# Designing a minibinder against a glutamine amidotransferase domain-containing protein

The target is a bacterial glutamine amidotransferase domain-containing protein.

Target sequence: MVNKKPSLLLIEAHHEPSPADLKFYLDWLSPQFEISNVYIKNLATTNVNQDCIVVTGSKWQFDKNPVPETLTDLYLETNKPVLAICWGHQALASAYGARITKKSFIERSETIRVEESDKILDELGLFFTVWESHYEHVVPDGKLKRNFHIRAYSDSCKVEVIKHKNKPLWGVQFHPERSKIVGRQMAANLARIALRPPTL

Starting binder: MSFKEEMKEVLEAMLPALRKISNFLNKDMIEIEEKKKKNPGDPEKMKEIEKEEEENEKMQELLMAMQKEYNELKKLVEQ

Backbone model:
């Protein structure tokens, strides 16, 4: 059987597209996926039939812009693999009761340190370089740890990669779409997960 | 001490070196990013900086490959 590209729903976490930002996600994901994209404001009227989901980052600030209820409901109800990025990762953690806090702005390359292996991190090693751009951090307290494993961290951020304990939901604080070889490997990892979703 | 026990000790001792290589490559990339900010519109400087960036990215790929082989060896030793 020829390897078929899995389908992916790309949820753009802005009201309107940024063509330059969208291009980064499309370039990153199109080698592995058949992509359909939707603006988050239209999510309520969108059927989610794709094999997996990616939620983008956003310039929204957590204390000024509530997470749209449709996204929270998706995170709580979906059985599809999800990779949530930056703001999307914070929204995922928050949907399950985690706290988000502000710290100093980070915009630079960073070394990720893997605490525990995970399918989304396959082939990356224990130490790898990613692109960071964020103010907010998920708080690594009991509210987070009730539902998520913390799979990786960095010197600047204690919660770089989360995995829901019982659902195929991953969040990353960094930007895989801007992280070159690391990003390409993570897209391949997600494609493998989407083609062979874990059984309970 | 058995062969596998000795190998486990060597593999554990390699972790700080792997981390240090990753940190050096990250520091180098940060310096490359700073050079780009300081030299806008200079084609000769940008060509040099882009070559440095390509070399860093190649070393990042090699470090990932090294860690893949490290993990495979570790699995065999821990069986």
């Amino acid at each position: 059987m020829v390897n078929k590209k899995p389908s992916l729903l790309l949820i753009e976490a802005h009201h309107e597209p940024s063509p330059a930002d969208l291009k980064f996600y499309l370039d990153w994901l199109s080698p592995q996926f058949e992509i359909s994209n939707v603006y988050i404001k239209n999510l309520a009227t969108t059927n989610v039939n794709q094999d997996c989901i990616v939620v983008t980052g956003s310039k929204w600030q957590f204390d000024k812009n509530p997470v749209p209820e449709t996204l929270t409901d998706l995170y709580l109800e979906t059985n599809k693999p999800v990779l949530a990025i930056c703001w999307g990762h914070q929204a995922l953690a928050s949907a399950y009761g985690a706290r988000i806090t502000k710290k100093s702005f980070i915009e630079r390359s960073e070394t990720i340190r893997v605490e525990e292996s995970d399918k989304i991190l396959d082939e990356l090693g224990l130490f790898f370089t990613v692109w960071e751009s964020h103010y907010e951090h998920v708080v690594p307290d009991g509210k987070l740890k009730r539902n998520f494993h913390i799979r990786a961290y960095s010197d600047s951020c204690k919660v770089e990669v989360i995995k829901h304990k019982n659902k195929p939901l991953w969040g990353v604080q960094f930007h895989p779409e801007r992280s070159k070889i690391v990003g390409r490997q993570m897209a391949a990892n997600l494609a493998r997960i989407a083609l062979r979703p874990p059984t309970l | 001490m058995s062969f596998k026990e000795e190998m486990k000790e060597v593999l554990e001792a390699m972790l700080p070196a792997l981390r240090k290589i990753s940190n050096f490559l990250n520091k180098d990339m940060i310096e490359i990013e700073e050079k780009k900010k300081k030299n806008p519109g200079d084609p000769e400087k940008m060509k040099e900086i882009e070559k440095e960036e390509e070399e860093n990215e190649k070393m990042q790929e090699l470090l990932m490959a090294m860690q893949k082989e490290y993990n495979e060896l570790k699995k065999l030793v821990e069986q």

All structures and binding changes here come from a model's prediction and scoring of each variant's interface, not from measurement.

1. Problem: With the starting binder as the current lead, what does tyrosine in place of Gln60, on helix 2, do? Solution: It is predicted to be very harmful. Glutamine rests against the target's Thr129, whereas the variant cannot be placed reliably. The ring may be too bulky for this site.

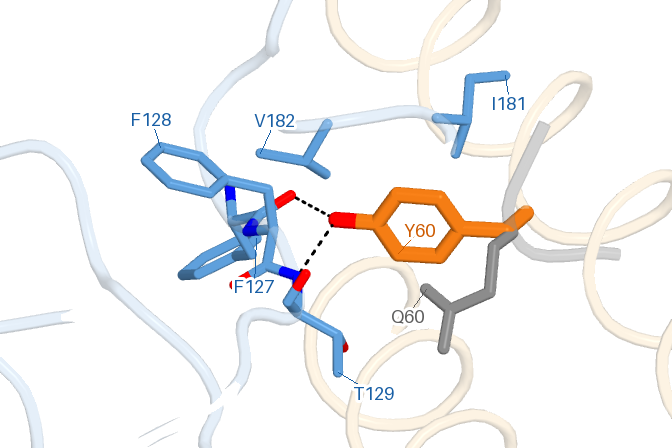
Tyrosine (orange) in place of Gln60 (gray), with target residues including Phe127, Thr129 and Ile181 in blue. Only one of the repeated predictions is pictured each time, with dashes for its possible hydrogen bonds; only those that persist from model to model count as bonds in the text.

2. Problem: What about histidine in place of Gln60 and tyrosine in place of Leu63, a turn along? Solution: The pair is expected to hurt badly. Leu63 only grazes the target's Phe127, and after the swaps the binding arrangement is again uncertain. A ring at position 60 is the common suspect, though Tyr63 may contribute.

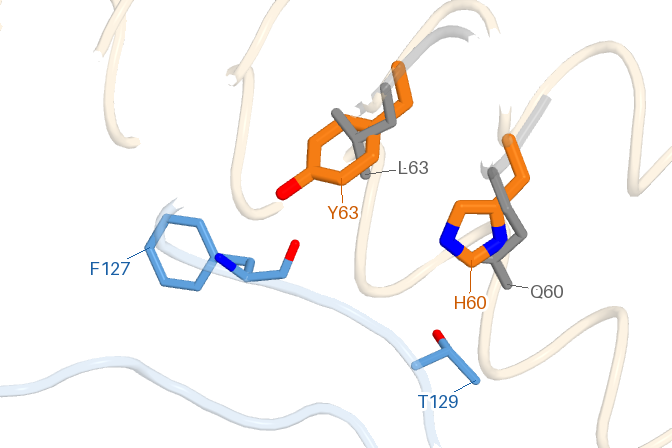
Histidine and tyrosine in place of Gln60 and Leu63, overlaid on the earlier pose, with target Phe127 and Thr129.

3. Problem: How does lysine in place of Met29, on helix 1, fare? Solution: It is inferior by the score. Both side chains touch the target's Ser109, but lysine brings a positive charge near target Lys180, which loses its salt bridge to binder Glu57. Repulsion is a likely cause.

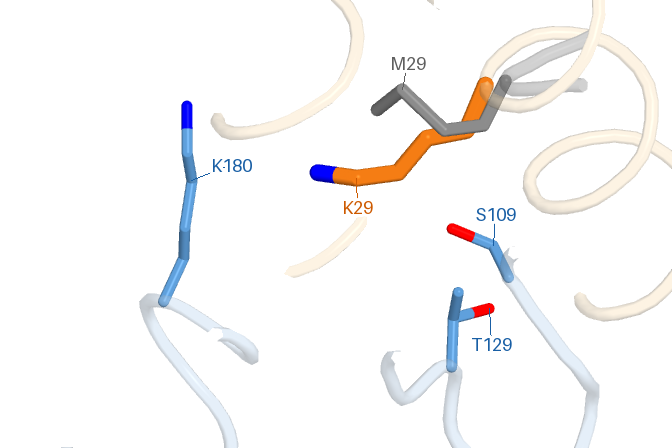
Lysine in place of Met29, with target Ser109, Thr129 and Lys180.

4. Problem: What follows from glutamine in place of Arg19, on helix 1? Solution: The swap is predicted to be harmless, without benefit, so the current lead stands. Glutamine keeps the contact with target Phe127 and removes a like charge beside target Arg113, suggesting that this repulsion costs little.

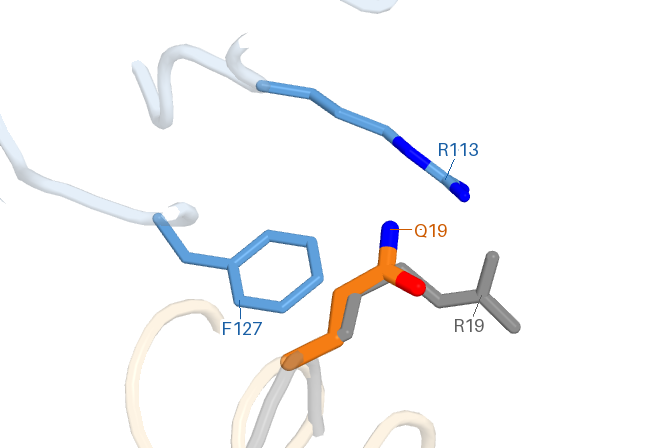
Glutamine in place of Arg19, with target Arg113 and Phe127.

5. Problem: How does methionine in place of Leu15, a turn earlier, compare? Solution: It is expected to hurt. Leucine just brushes the target's Leu126 and Phe127, while methionine lies against both. The fuller contact does not explain the loss.

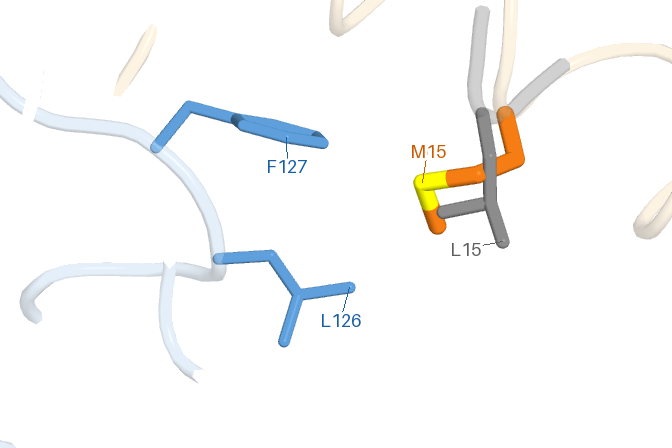
Methionine in place of Leu15, with target Leu126 and Phe127.

6. Problem: What does aspartate in place of Glu57, on helix 2, do? Solution: It is predicted to be helpful, and this variant becomes the current lead. Glutamate forms a salt bridge with target Lys180. Aspartate still touches that lysine, but pairs with target Arg184 and sits against target Ile181, hydrogen bonding to its backbone. The shorter acid seems to suit the start of this target helix, where backbone amides can welcome a carboxylate. Elsewhere, binder Met29 loses touch with target Ser109.

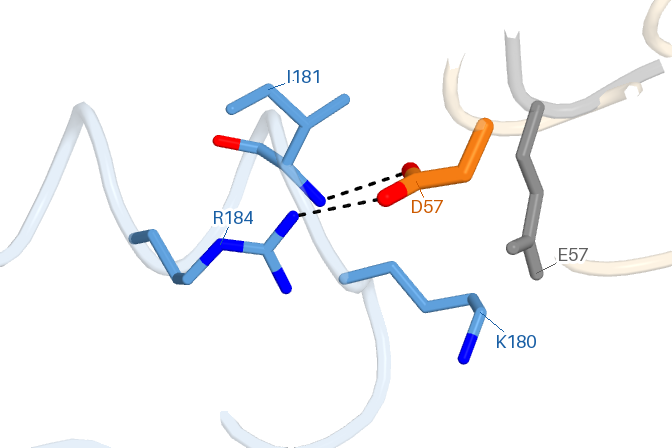
Aspartate in place of Glu57, with target Lys180, Ile181 and Arg184.

7. Problem: What of aspartate in place of Glu53 and leucine in place of Asn71, both on helix 2? Solution: The variant is superior by the score and takes over as the current lead. Glu53 now merely touches target Lys180, whereas Asp53 forms a salt bridge with it. Leu71 finds a hydrophobic partner in target Leu126, where asparagine has no lasting contact, and binder Met29 regains target Ser109. Either swap, or both, could supply the gain.

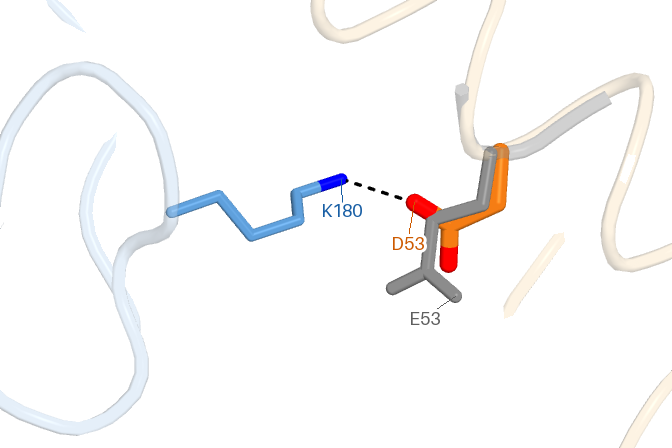
Aspartate in place of Glu53, with target Lys180.

8. Problem: What happens with glutamate in place of both Asn26 and Met64, one on each helix? Solution: This is predicted to be very harmful. Glu26 gains a salt bridge to target Arg108 and a hydrogen bond to target Thr111, but gives up asparagine's bond to the backbone of target Glu110. Met64 nestles against the target's Leu124, Ile181 and Gln185, a partly hydrophobic patch that Glu64 hardly engages. Binder Asp57 also loses target Ile181 and Arg184. Charge probably suits that patch poorly, but neither swap is tested alone.

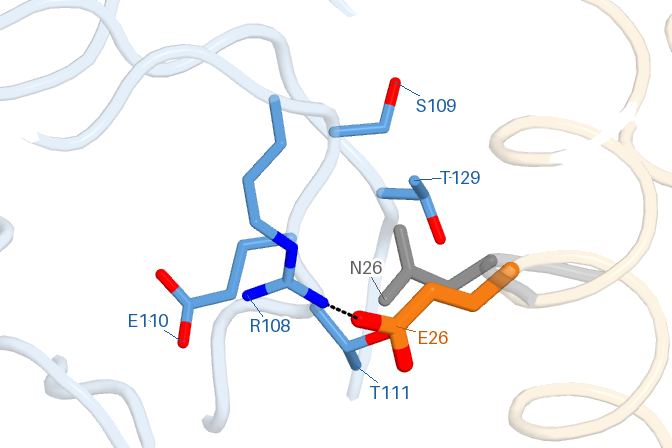
Glutamate in place of Asn26, with target residues including Arg108, Glu110 and Thr111.

9. Problem: How does glutamine in place of Arg19 fare in the current lead? Solution: It is level by the score and is not kept. Arginine here has a salt bridge to target Asp155 as well as a like-charged neighbor in target Arg113. Glutamine sheds both, perhaps an even trade, and still touches target Phe127.

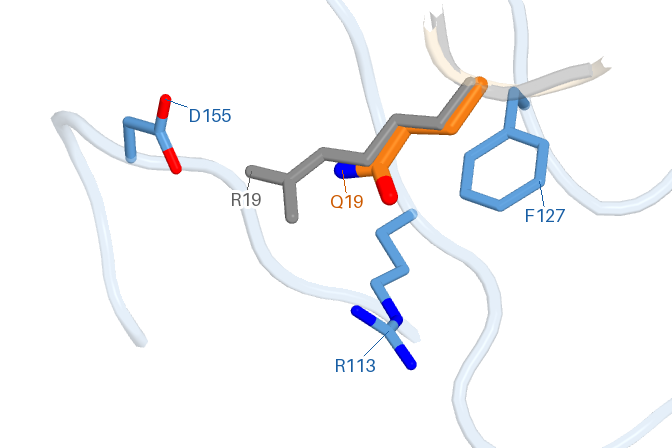
Glutamine in place of Arg19, with target Arg113, Phe127 and Asp155.

10. Problem: What about phenylalanine in place of Leu15, with leucine in place of Lys68 on helix 2? Solution: Together they are expected to hurt. Phe15 adds target Leu126 to leucine's contact with target Phe127. Leu68 still touches target Glu123 but cannot keep lysine's salt bridge. Binder Asp57 also lets go of target Ile181, and target Arg184 switches from it to binder Glu61. The lost polar bonds may matter, as may extra bulk at position 15.

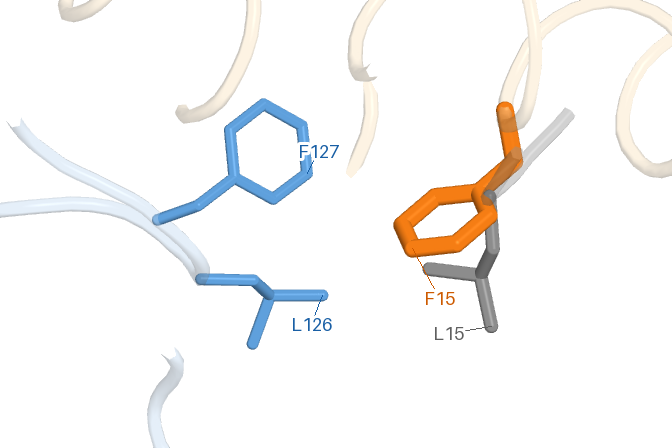
Phenylalanine in place of Leu15, with target Leu126 and Phe127.

11. Problem: What does aspartate in place of both Asn23 and Asn26, on helix 1, do? Solution: The variant is far inferior by the score. Position 23 loses its hydrogen bond to target Thr111, and position 26 loses its bond to the backbone of target Glu110 and its contact with target Ser109. Asparagine's side chain can donate hydrogen bonds and aspartate's cannot, which may explain the result, though each swap's share is unknown.

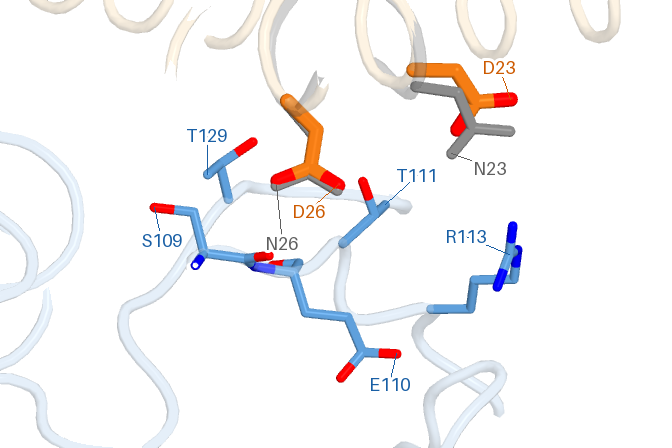
Aspartate in place of Asn23 and Asn26, with target residues including Glu110, Thr111 and Arg113.

12. Problem: How does isoleucine in place of Leu25, on helix 1, compare? Solution: It is expected to help and joins the current lead. Leucine makes no stable target contact, and isoleucine only skims target Thr129. Binder Gln60, however, now meets the target's Phe128 and Ile181, and its hydrogen bond moves from the side chain of Thr129 to the backbone. The benefit may be indirect, with the differently branched side chain helping Gln60 settle.

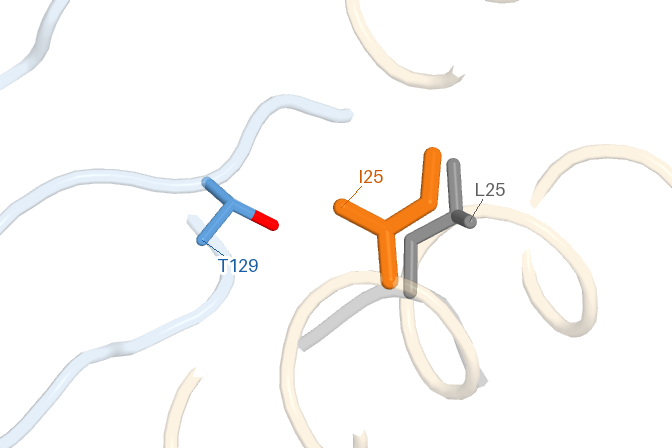
Isoleucine in place of Leu25, with target Thr129.

13. Problem: What about valine in place of Leu73, late in helix 2? Solution: It is predicted to be harmless but no help, so leucine stays. Neither side chain holds a contact with the target.

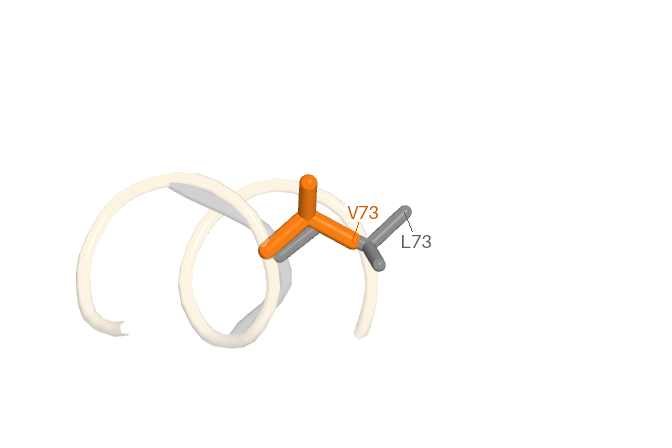
Valine in place of Leu73, with no target residue near enough to show.

14. Problem: Does lysine in place of Glu50, on helix 2, change anything? Solution: It is expected neither to help nor to hurt, and is set aside. The charge reverses, but neither residue consistently reaches the target.

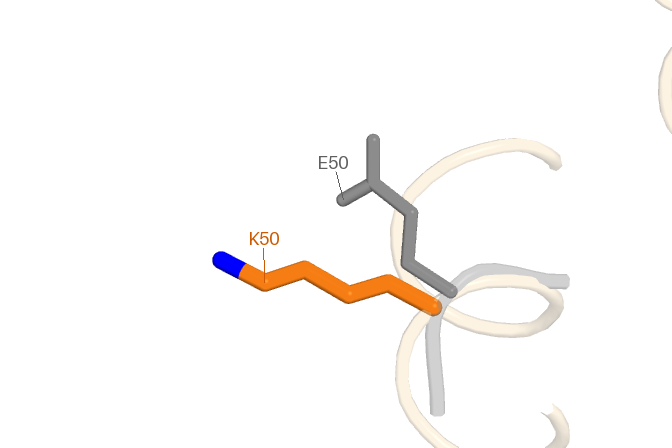
Lysine in place of Glu50, with no target residue close enough to draw.

15. Problem: What comes of aspartate in place of Glu33, on helix 1? Solution: The two are about equal by the score, and glutamate remains. The shorter acid largely withdraws from target Trp131, while binder Asn26 gains a backbone hydrogen bond to target Ser109. These changes may offset each other.

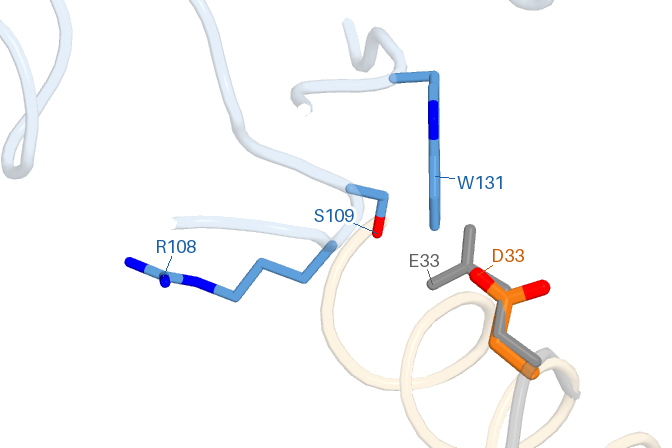
Aspartate in place of Glu33, with target Arg108, Ser109 and Trp131.

16. Problem: How do leucine in place of Ser22 and threonine in place of Asn23, neighbors on helix 1, fare? Solution: They are expected to hurt greatly. Serine touches target Phe127, and leucine extends to the target's Thr111 and Phe128 too, but Thr23 loses asparagine's hydrogen bond to Thr111. Binder Asn26 leaves the backbone of target Glu110 to bond with target Thr111 and Thr129. Crowding, the lost amide or both may disturb this network.

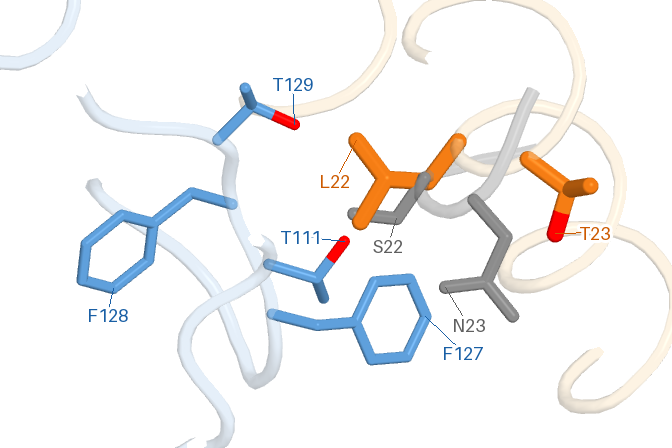
Leucine and threonine in place of Ser22 and Asn23, with target Thr111, Phe127, Phe128 and Thr129.

17. Problem: What does alanine in place of Arg19 do? Solution: It is predicted to be neutral and is not adopted. Alanine drops the contact with target Arg113 yet still touches target Phe127, so the long charged side chain appears dispensable.

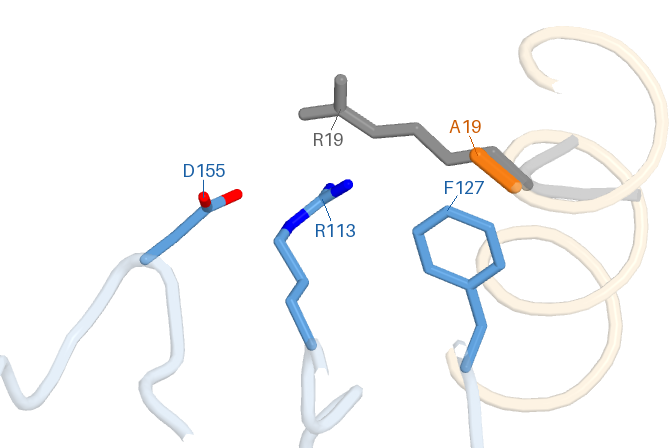
Alanine in place of Arg19, with target Arg113, Phe127 and Asp155.

18. Problem: What of glutamine in place of both Arg19 and Met29? Solution: By the score, this roughly matches the current lead, which stays. Gln19 again keeps target Phe127 and leaves target Arg113. Gln29 preserves methionine's contact with target Ser109 and adds a hydrogen bond to target Lys180. This suggests that lysine's trouble here is its charge rather than its polarity.

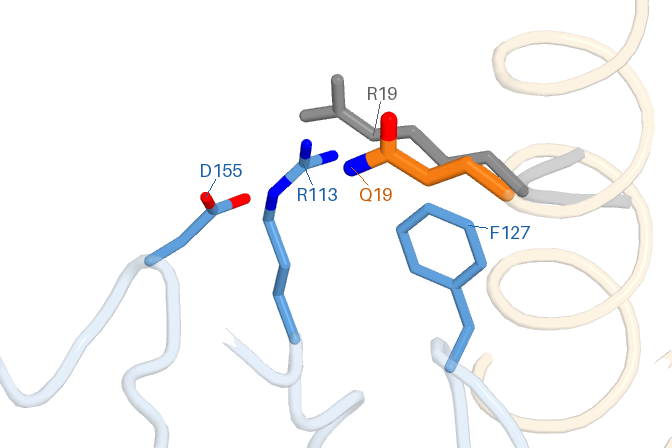
Glutamine in place of Arg19, with target Arg113, Phe127 and Asp155.

The best design is variant 12, which carries Ile25, Asp53, Asp57 and Leu71. It is far superior to the start by the score, and its interface is predicted with confidence.

Final binder: MSFKEEMKEVLEAMLPALRKISNFINKDMIEIEEKKKKNPGDPEKMKEIEKEDEENDKMQELLMAMQKEYLELKKLVEQ

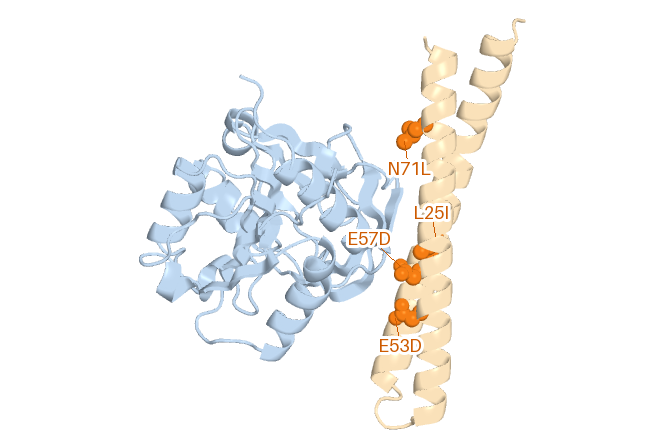
The final complex, with the target pale blue, the binder pale orange and the side chains that differ from the start as orange spheres.

On binder helix 1, the predictions favor asparagines at 23 and 26, hydrogen bonding to the target strand at Thr111 and Glu110, with isoleucine at 25. Binder Leu15, Leu18 and Ser22 surround target Phe127, alongside a tolerant position 19.

On helix 2, they favor aspartate at 57 for the target's Ile181 backbone and Arg184, and glutamine at 60 for its Thr129 backbone. Asp53 and Leu71, favored as a pair, meet target Lys180 and Leu126. The best design also keeps Met64 against target Leu124 and Ile181, Gln67 bonded to the backbone of target Leu126 and Phe127, and Lys68 paired with target Glu123.

The predictions argue against a ring at 60, lysine at 29 and methionine at 15. On the evidence of paired swaps only, they also discourage acids at 23, 26 and 64, Leu22 with Thr23, and Phe15 with Leu68. Overall, they tend to favor hydrogen bonds to the target's backbone over added side-chain bulk.